# Side-chain substitutions in a nanobody against a DUF4369 domain-containing protein

The site addressed on this DUF4369 domain-containing protein posed a mixed chemical problem. Its helices placed aliphatic and aromatic side chains among acidic and basic ones, and a connecting loop exposed polar backbone groups. A binder had to cover nonpolar surface while accommodating neighboring groups that would otherwise be solvated by water.

Target sequence: MKKSIIAFTVLALLASCSKKESAADNLHLTGNIKGLKTGTLYIQRIVDTSLVAIDSVKIDGNAAFERDIKLESPEMLYLFLDRGVTNSLDNNILFFAEPGNINIDTNLDNFISSAKITGSKNQELFEEYKKVNSRFIDENLSMVEARFKAIKRQDQKAIDSIDAKQQSNIKRKYLYATNFAINNKDHEVSPYIALAEIYDINIKFLDTIQKSMTPKVAQSLYGKKLTKYVADIKKEEQKTPAAAE

Starting nanobody (VHH, 125 residues): QLQLQESGPGLVKPSETLSLTCTVSGGSVSRLGYFWGWIRQPPGKGLEWIGHINYLGFRSYNPSLENRVTISVDTSKNQFSLKLSSVTAADTAVYYCARLRRKSDGDYGAYLDYRGQGTLVTVSS

Computed backbone of the complex, before any changes:
Amino acid sequence: MKKSIIAFTVLALLASCSKKESAADNLHLTGNIKGLKTGTLYIQRIVDTSLVAIDSVKIDGNAAFERDIKLESPEMLYLFLDRGVTNSLDNNILFFAEPGNINIDTNLDNFISSAKITGSKNQELFEEYKKVNSRFIDENLSMVEARFKAIKRQDQKAIDSIDAKQQSNIKRKYLYATNFAINNKDHEVSPYIALAEIYDINIKFLDTIQKSMTPKVAQSLYGKKLTKYVADIKKEEQKTPAAAE
Amino acid sequence: QLQLQESGPGLVKPSETLSLTCTVSGGSVSRLGYFWGWIRQPPGKGLEWIGHINYLGFRSYNPSLENRVTISVDTSKNQFSLKLSSVTAADTAVYYCARLRRKSDGDYGAYLDYRGQGTLVTVSS
Repeated sequence: MKKSIIAFTVLALLASCSKKESAADNLHLTGNIKGLKTGTLYIQRIVDTSLVAIDSVKIDGNAAFERDIKLESPEMLYLFLDRGVTNSLDNNILFFAEPGNINIDTNLDNFISSAKITGSKNQELFEEYKKVNSRFIDENLSMVEARFKAIKRQDQKAIDSIDAKQQSNIKRKYLYATNFAINNKDHEVSPYIALAEIYDINIKFLDTIQKSMTPKVAQSLYGKKLTKYVADIKKEEQKTPAAAE
Repeated sequence: QLQLQESGPGLVKPSETLSLTCTVSGGSVSRLGYFWGWIRQPPGKGLEWIGHINYLGFRSYNPSLENRVTISVDTSKNQFSLKLSSVTAADTAVYYCARLRRKSDGDYGAYLDYRGQGTLVTVSS
């Protein structure tokens, strides 16, 4: 009796060693999708230009899920819900993953819009960014409507005024994103915003953001990508005569 | 030299998915510093951005379309694609695939570097 327990205990210790090596997993992801009965959740990342699944969870009666994930660096991931039906292409939740404990709660009817993500400082900062950024987007939509009305009544003075306001709005949106990245230089969301939101801003601003990063952020996935992107753009622009003009 | 060629059905039924492919020749969809996107022009209207995929594979879509749009890249075929779901007559337009390049001067922005010839897609019963 005791000898069999000892043998099982030794096997459990070996499993603990393997678990400790697979506990190089550093993200504990949990969540609940209220109303989901069956389906498959995919956790995806961008590899080059493609979304690639790195893990999956089958949902069969239990809308709660739990996964342990190995992150080499803080990284924007996609939680994709596949229900076996082709009626929606918007079943992706973006979450800024980082080591620790992250929870994602939502419901089936409003999968993206009801998502509540906790446990990531990078995600919290990204949500702050998006809240302000959405005001620039909404202002632009209002001006598009006003411009159409001005065209219909042939009011050229109004058209010119709206065009100037649109240019100012776009400039402020880019400068807001730049300032947000500089002000959060100690978080991986900073180089992420530079790459994902303002990659087409003048190189001088990207260079400033890249140089402002703390050592930790500079060695992160997005920090390295930003450093390489800035270097590559500078090299490419010197090779292309039209760009030099 | 670089060429972009749209392909796909010219007629799509309402509520179905519009699917187009852009074949790139004389250049690579993986080329650093370039972005790949789709624009359209409805009859009698101006050009409308649909979306693009940036250098790192992040997708950015026109907010008015984002719930219905998917842009994908197939690097092995040197192609990128557009899917627009749940189409209506309002989605009838000439669709263009495009390469964008960041501006070298000024404060921000990208410009359309190359575009395809365009393909008319009609949404009709």

All structures and binding outcomes described here were computed predictions, and none came from an assay. Residues were numbered sequentially along each chain, without an antibody numbering scheme.

In the starting model, binder Phe35, His52 and Asn54 gathered around target Tyr199. The third complementarity-determining region (CDR3) hydrogen-bonded to the target loop from Tyr199 to Asn202, and CDR1 lay against the helix bearing target Asp232 and Glu236. Each round made one substitution in the working design, the best variant up to that point, and was judged against it.

## Round 1: G57Y

The predicted affinity conferred by G57Y roughly equaled that of the starting design. Binder Gly57, in CDR2, had only grazed target Asp48 and Thr49, whereas the tyrosine rested against both. Binder Ser104 also gained contact with target Glu237. Covering these polar residues apparently offered little net benefit, and the substitution was not kept.

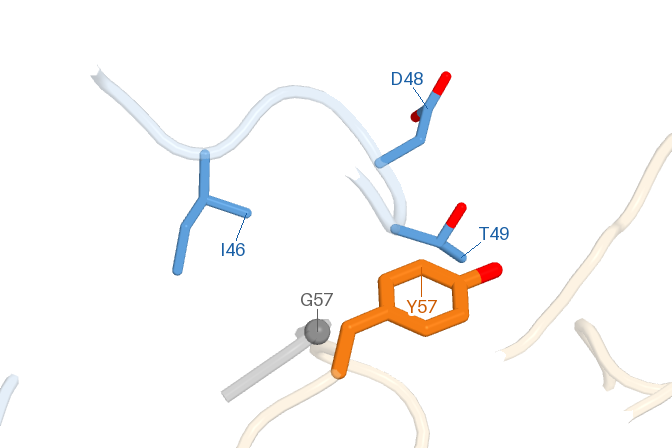
G57Y is shown beside target Ile46, Asp48 and Thr49, with the old side chain in gray, the new one in orange and target residues in blue. Throughout, dashed lines are the polar contacts of just the one model drawn; the description keeps to bonds found in a majority of the models.

## Round 2: L32V

The L32V variant was predicted to gain a great deal of affinity for the target. Binder Leu32, in CDR1, had leaned on target Asp232, while the valine nestled among target Tyr229, Asp232, Ile233 and Glu236. The shorter, β-branched side chain probably fitted the helix face more closely, reaching nonpolar surface between the acidic residues. Binder Phe58 lost contact with target Tyr222, as did binder Arg102 with target Asp200. This variant became the working design.

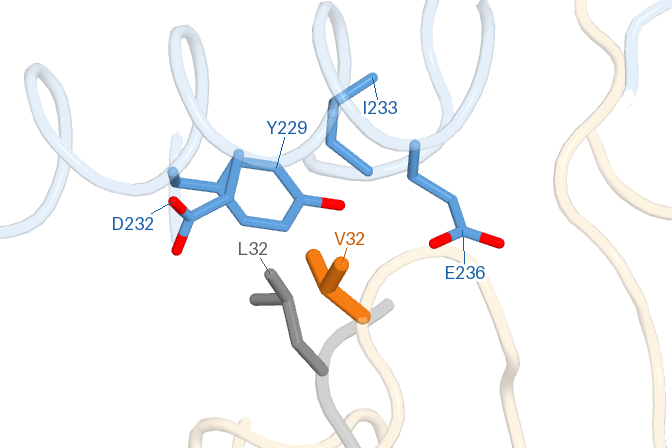
L32V is shown with target Tyr229, Asp232, Ile233 and Glu236.

## Round 3: F58Y

The F58Y variant's modeled binding paralleled that of the working design. Like binder Phe58 in CDR2, the tyrosine covered target Leu195, Ala196 and Tyr199, but it left target Tyr192 and formed a hydrogen bond from its backbone to Tyr199. Binder His52 gained a hydrogen bond to target Asp200, while binder Val32 and Tyr55 parted from target Tyr229. These gains and losses appeared to cancel, and phenylalanine was retained.

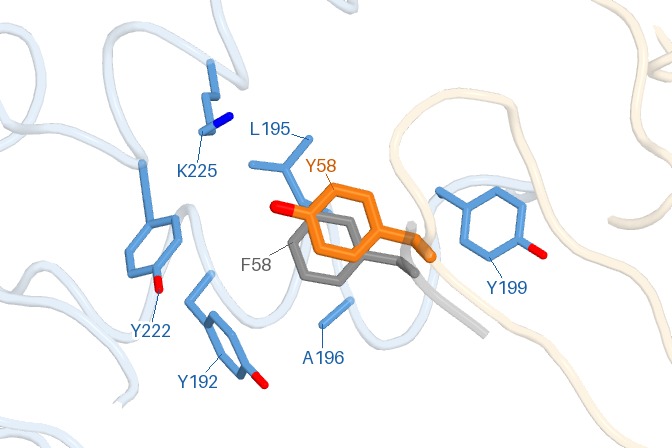
F58Y is shown with target Tyr192, Leu195, Ala196, Tyr199, Tyr222 and Lys225.

## Round 4: G109V

The G109V variant's predicted grip on the target was far looser than before. Binder Gly109, in CDR3, had shared a main-chain hydrogen bond with target Asp200. Valine lost that bond and touched target Ile170 instead. New contacts from binder Ser60 to target Tyr199, and from binder Arg102 to target Ile201 and Asn202, did not compensate. Glycine's small size and flexibility probably allowed the two backbones to meet, and it was kept.

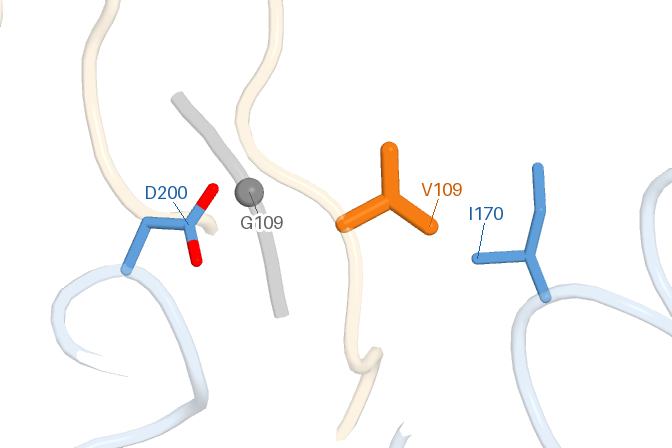
G109V is shown with target Ile170 and Asp200.

## Round 5: R59A

Against the target, the R59A variant was predicted to perform better than the working design. Binder Arg59, in CDR2, had made only glancing contact with target Thr49, Ala196 and Tyr199, and alanine still brushed the latter two. The adjacent binder Ser60 now settled against target Tyr199. Removing a long, charged side chain that contributed little may have let this segment sit closer. R59A was carried forward with L32V.

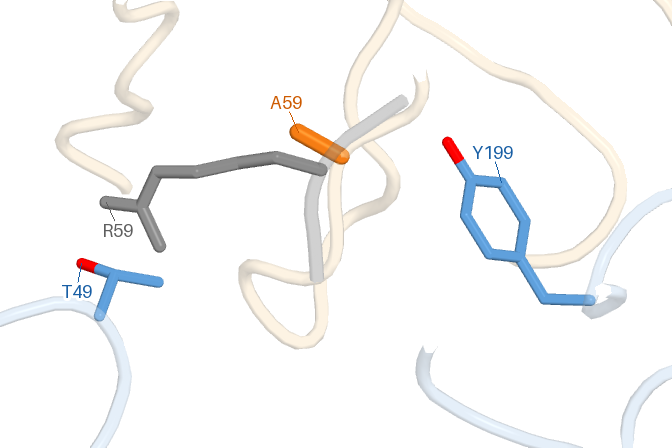
R59A is shown with target Thr49 and Tyr199.

## Round 6: L56Y

The computed affinity conferred by L56Y trailed that of the working design. Binder Leu56, in CDR2, had rested on target Tyr229, whereas the tyrosine met target Leu195 and Lys225. Binder His52 and Phe58 both lost their backbone hydrogen bonds to target Tyr199, and Phe58 exchanged contact with target Leu195 for target Ile46. The larger ring seemed to disturb the seating of CDR2, and leucine stayed.

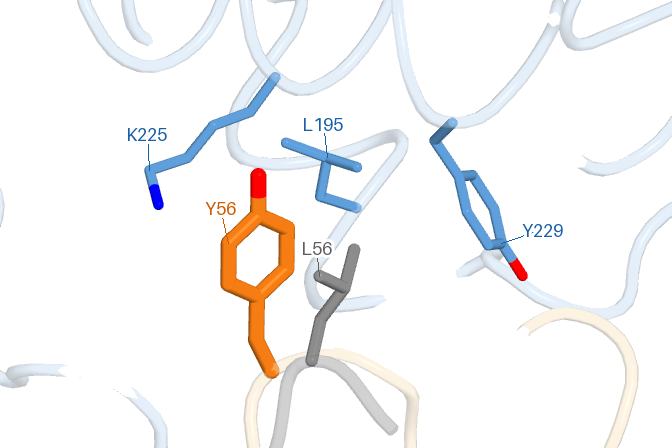
L56Y is shown with target Leu195, Lys225 and Tyr229.

## Round 7: R102Q

The R102Q variant was predicted to lose affinity for the target. Binder Arg102, in CDR3, had hydrogen-bonded to the backbone of target Tyr199 and Ile201 while lying against target Ile233. Glutamine preserved the hydrogen bonds but not the nonpolar contact. Arginine's reach, its positive charge near acidic target residues, or both therefore seemed to matter. The substitution was set aside.

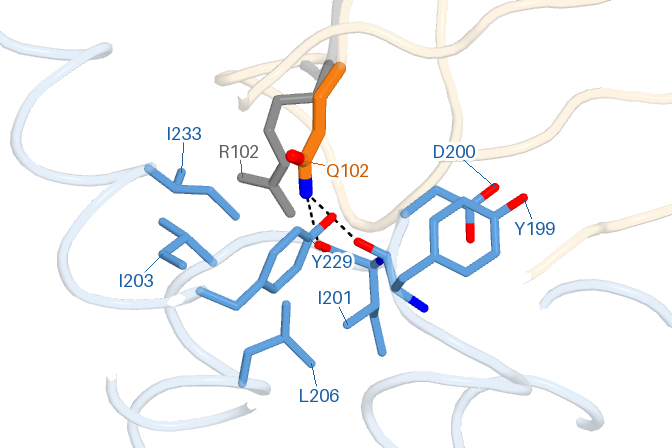
R102Q is shown with target Tyr199, Asp200, Ile201, Ile203, Leu206, Tyr229 and Ile233.

## Round 8: R102E

In predicted binding, the R102E variant underperformed the working design by a wide margin. The variant could not be placed reliably on the target, so no new contacts could be described. A carboxylate cannot donate hydrogen bonds to backbone carbonyls as arginine does, and it may also have been repelled by target Asp200 and Glu237. The working design was unchanged.

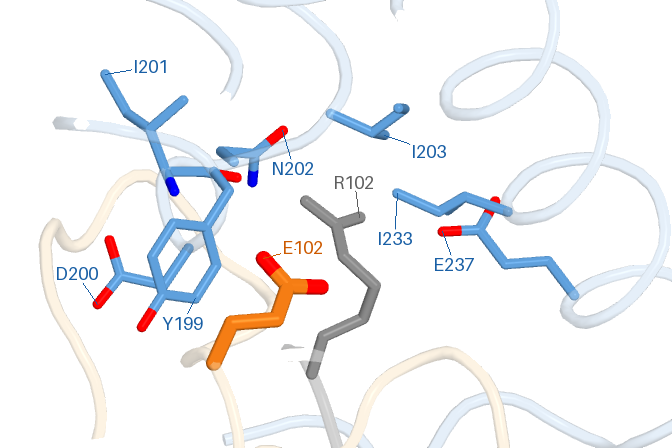
R102E is shown with target Tyr199, Asp200, Ile201, Asn202, Ile203, Ile233 and Glu237.

## Round 9: R102M

The R102M variant's modeled grip was looser than that of the working design. Methionine lay against target Asp200 and Ile233 but made none of arginine's hydrogen bonds, and binder Phe58 lost its backbone hydrogen bond to target Tyr199. Together with the glutamine result, this suggested that neither hydrogen bonding nor nonpolar contact sufficed alone. Arginine, which supplied both along with a positive charge, was retained.

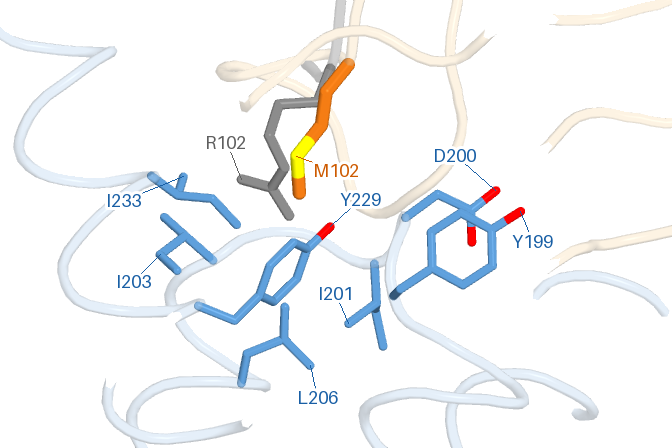
R102M is shown with target Tyr199, Asp200, Ile201, Ile203, Leu206, Tyr229 and Ile233.

## Round 10: Y108K

Against the target, the Y108K variant was computed to perform worse than the working design. Binder Tyr108, in CDR3, had sat among target Ile170, Lys171, Tyr174 and Ile201. Lysine kept these contacts except the one with Lys171, and binder Arg102 gained a hydrogen bond to target Tyr229. A positive charge was probably ill suited to a largely nonpolar patch bordered by another lysine. Tyrosine was kept.

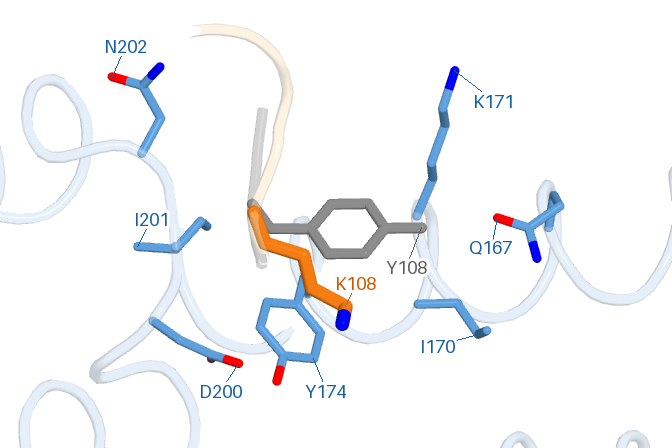
Y108K is shown with target Gln167, Ile170, Lys171, Tyr174, Asp200, Ile201 and Asn202.

## Round 11: Y111I

The predicted affinity conferred by Y111I fell below that of the working design. Neither residue at this CDR3 position made lasting contact with the target, and binder Arg102 gained a hydrogen bond to target Tyr229, so the contacts did not explain the loss. Binder Tyr111 may have supported the shape of its own loop, and it remained in place.

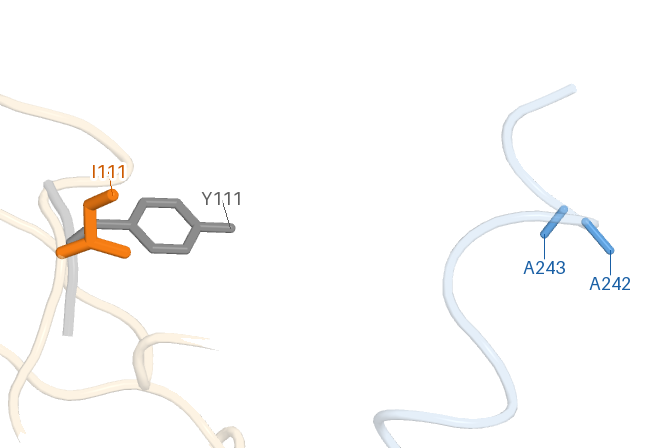
Y111I is shown with target Ala242 and Ala243.

## Round 12: N54T

The N54T variant was predicted to keep about the affinity of the working design. Threonine touched target Tyr199, as binder Asn54 in CDR2 had done. Binder His52 and Phe58 lost their backbone hydrogen bonds to that tyrosine, binder Tyr55 left target Tyr229, and binder Ser104 met target Glu237. The contacts did not show why these losses cost so little. N54T was not adopted.

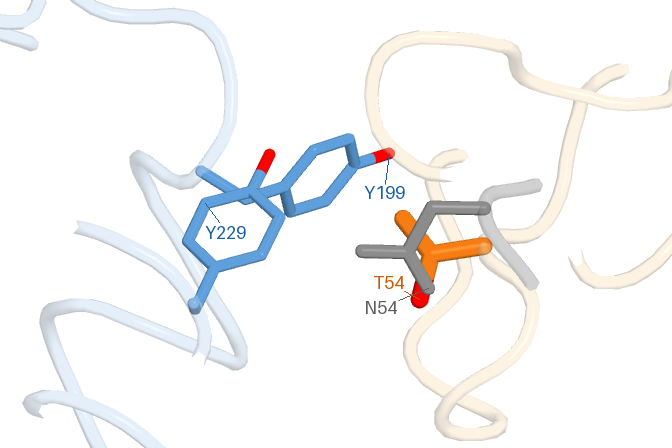
N54T is shown with target Tyr199 and Tyr229.

## Round 13: S104N

The S104N variant's computed binding was comparable to that of the working design. Binder Ser104, in CDR3, had skimmed target Asn202, Glu237 and Ala242. Asparagine made firmer contact with Ala242, and binder Arg102 hydrogen-bonded to target Tyr229. Contact so near the possibly mobile end of the target chain may have been worth little, and serine stayed.

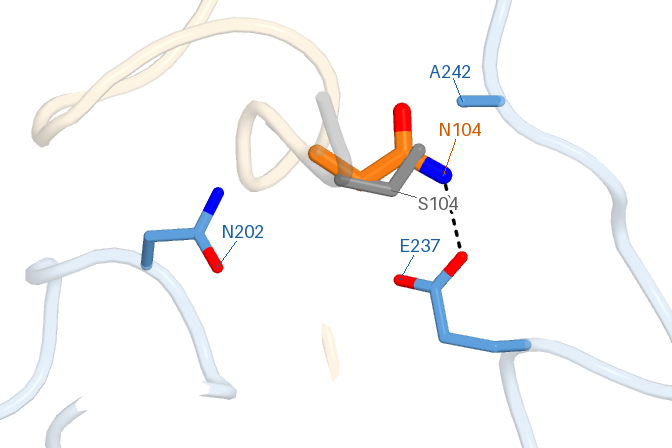
S104N is shown with target Asn202, Glu237 and Ala242.

## Round 14: F58M

The F58M variant's predicted hold on the target was looser than before. Binder Phe58 had spanned target Tyr192, Leu195, Ala196 and Tyr199, with a backbone hydrogen bond to the last. Methionine reached only Leu195 and Tyr199 and lost that bond, although binder Ser60 gained one to the same tyrosine. Since F58Y had been tolerated, this patch appeared to prefer a broad aromatic ring to a flexible chain. Phenylalanine was again retained.

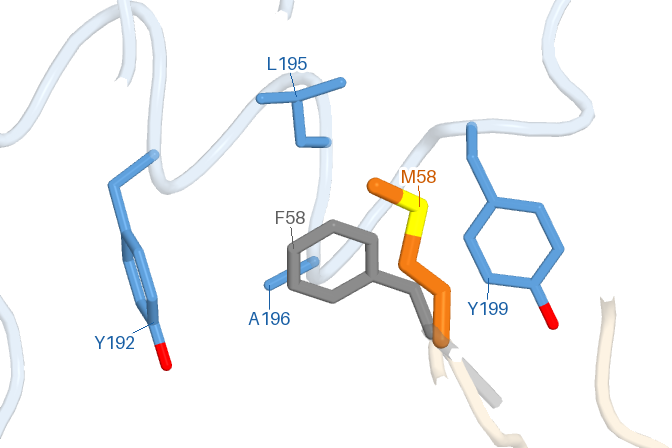
F58M is shown with target Tyr192, Leu195, Ala196 and Tyr199.

## Round 15: G33L

Against the target, the G33L variant was predicted to perform better than the working design. Binder Gly33, in CDR1, had made no persistent contact, whereas leucine reached target Ile233, Glu236 and Glu237. It probably filled vacant space over the isoleucine and the aliphatic stems of the glutamates. Binder Arg101 also gained a salt bridge with target Glu237, and binder Arg102 a hydrogen bond to target Tyr229. G33L joined L32V and R59A in the working design.

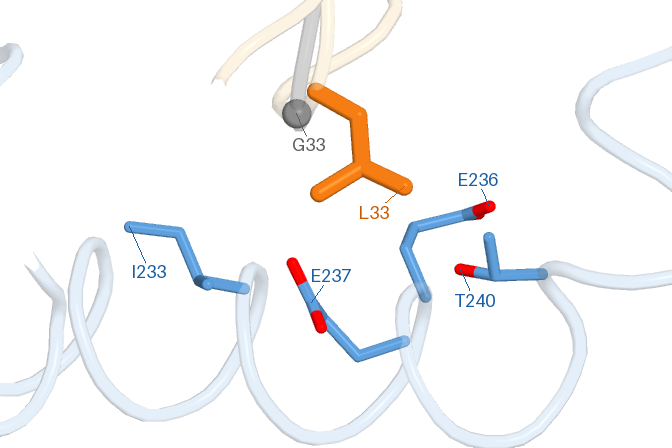
G33L is shown with target Ile233, Glu236, Glu237 and Thr240.

## Round 16: G109L

The modeled affinity conferred by G109L trailed that of the working design. Leucine lost the main-chain hydrogen bond to target Asp200 and only brushed that residue and target Tyr174. The salt bridge from binder Asp107 to target Lys171 disappeared, as did contact between binder Tyr55 and target Tyr229. Binder Ser60 traded close packing with target Tyr199 for a hydrogen bond. As with valine, a bulky side chain seemed to prevent backbone pairing, and glycine was kept.

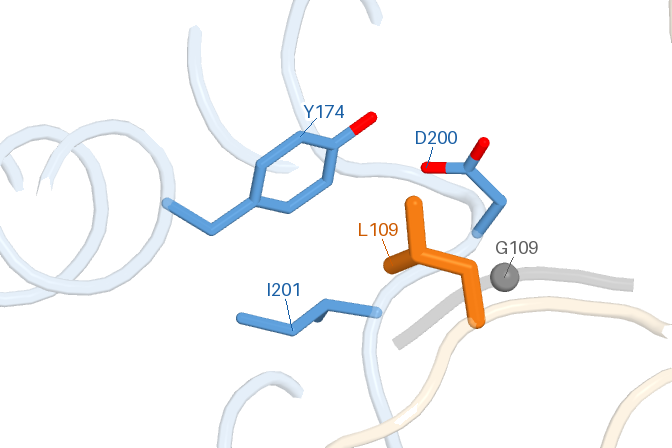
G109L is shown with target Tyr174, Asp200 and Ile201.

## Round 17: Y108M

The Y108M variant was predicted to retain roughly the affinity of the working design. Methionine reproduced the contacts of binder Tyr108 with target Ile170, Lys171, Tyr174 and Ile201. Set beside the lysine result, this suggested that the patch needed uncharged, largely nonpolar bulk and could do without a ring. The substitution brought no advantage and was not kept.

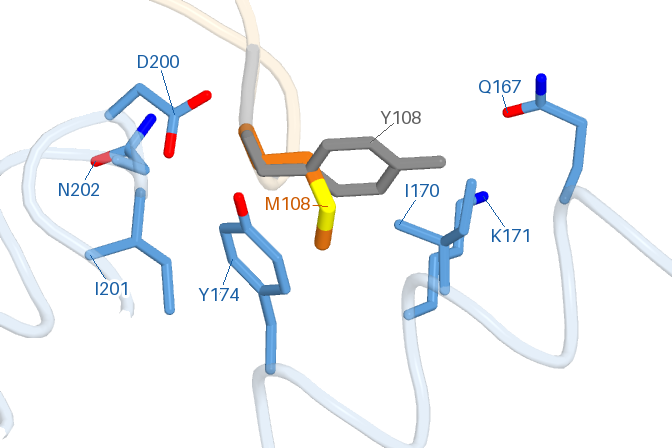
Y108M is shown with target Gln167, Ile170, Lys171, Tyr174, Asp200, Ile201 and Asn202.

## Final design and preferences of the site

The best design overall carried L32V/G33L/R59A. It was predicted to bind far better than the starting nanobody, and its interface was modeled with confidence.

Final sequence: QLQLQESGPGLVKPSETLSLTCTVSGGSVSRVLYFWGWIRQPPGKGLEWIGHINYLGFASYNPSLENRVTISVDTSKNQFSLKLSSVTAADTAVYYCARLRRKSDGDYGAYLDYRGQGTLVTVSS

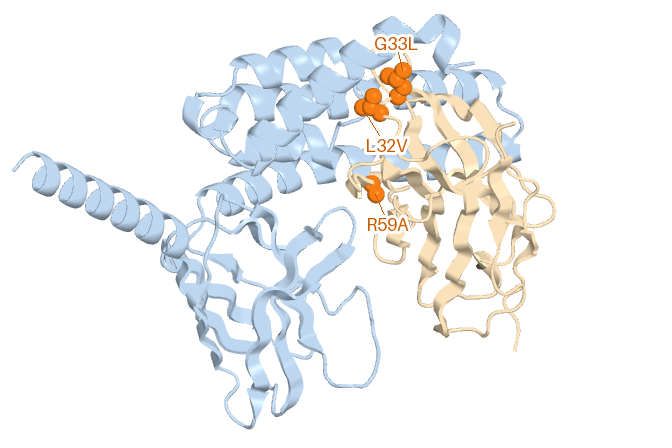
The whole final complex is shown with the target in pale blue, the binder in pale orange and the L32V/G33L/R59A side chains as orange spheres.

The predictions favored a binder that hydrogen-bonded to the target loop from Tyr199 to Asn202 and covered the flanking helices with nonpolar side chains. In CDR1, this meant a compact valine at position 32 and a leucine at 33, both against the helix around target Ile233. Binder Phe35, His52, Asn54, Phe58 and Ser60 surrounded target Tyr199. Within CDR2, the models preferred an aromatic ring at 58, leucine over tyrosine at 56 and alanine over arginine at 59.

In CDR3, the predictions favored arginine at 102, which combined hydrogen bonds with nonpolar contact, and glycine at 109, where the backbone met target Asp200. Position 108 accepted a large uncharged residue, either tyrosine or methionine. Binder Arg101 and Asp107 formed salt bridges with target Glu237 and Lys171, respectively, although neither was varied. The substitutions tried at binder positions 54, 57 and 104 made little difference. The models argued most strongly against glutamate at 102 and valine at 109, and also against glutamine or methionine at 102, leucine at 109, lysine at 108, methionine at 58 and isoleucine at 111.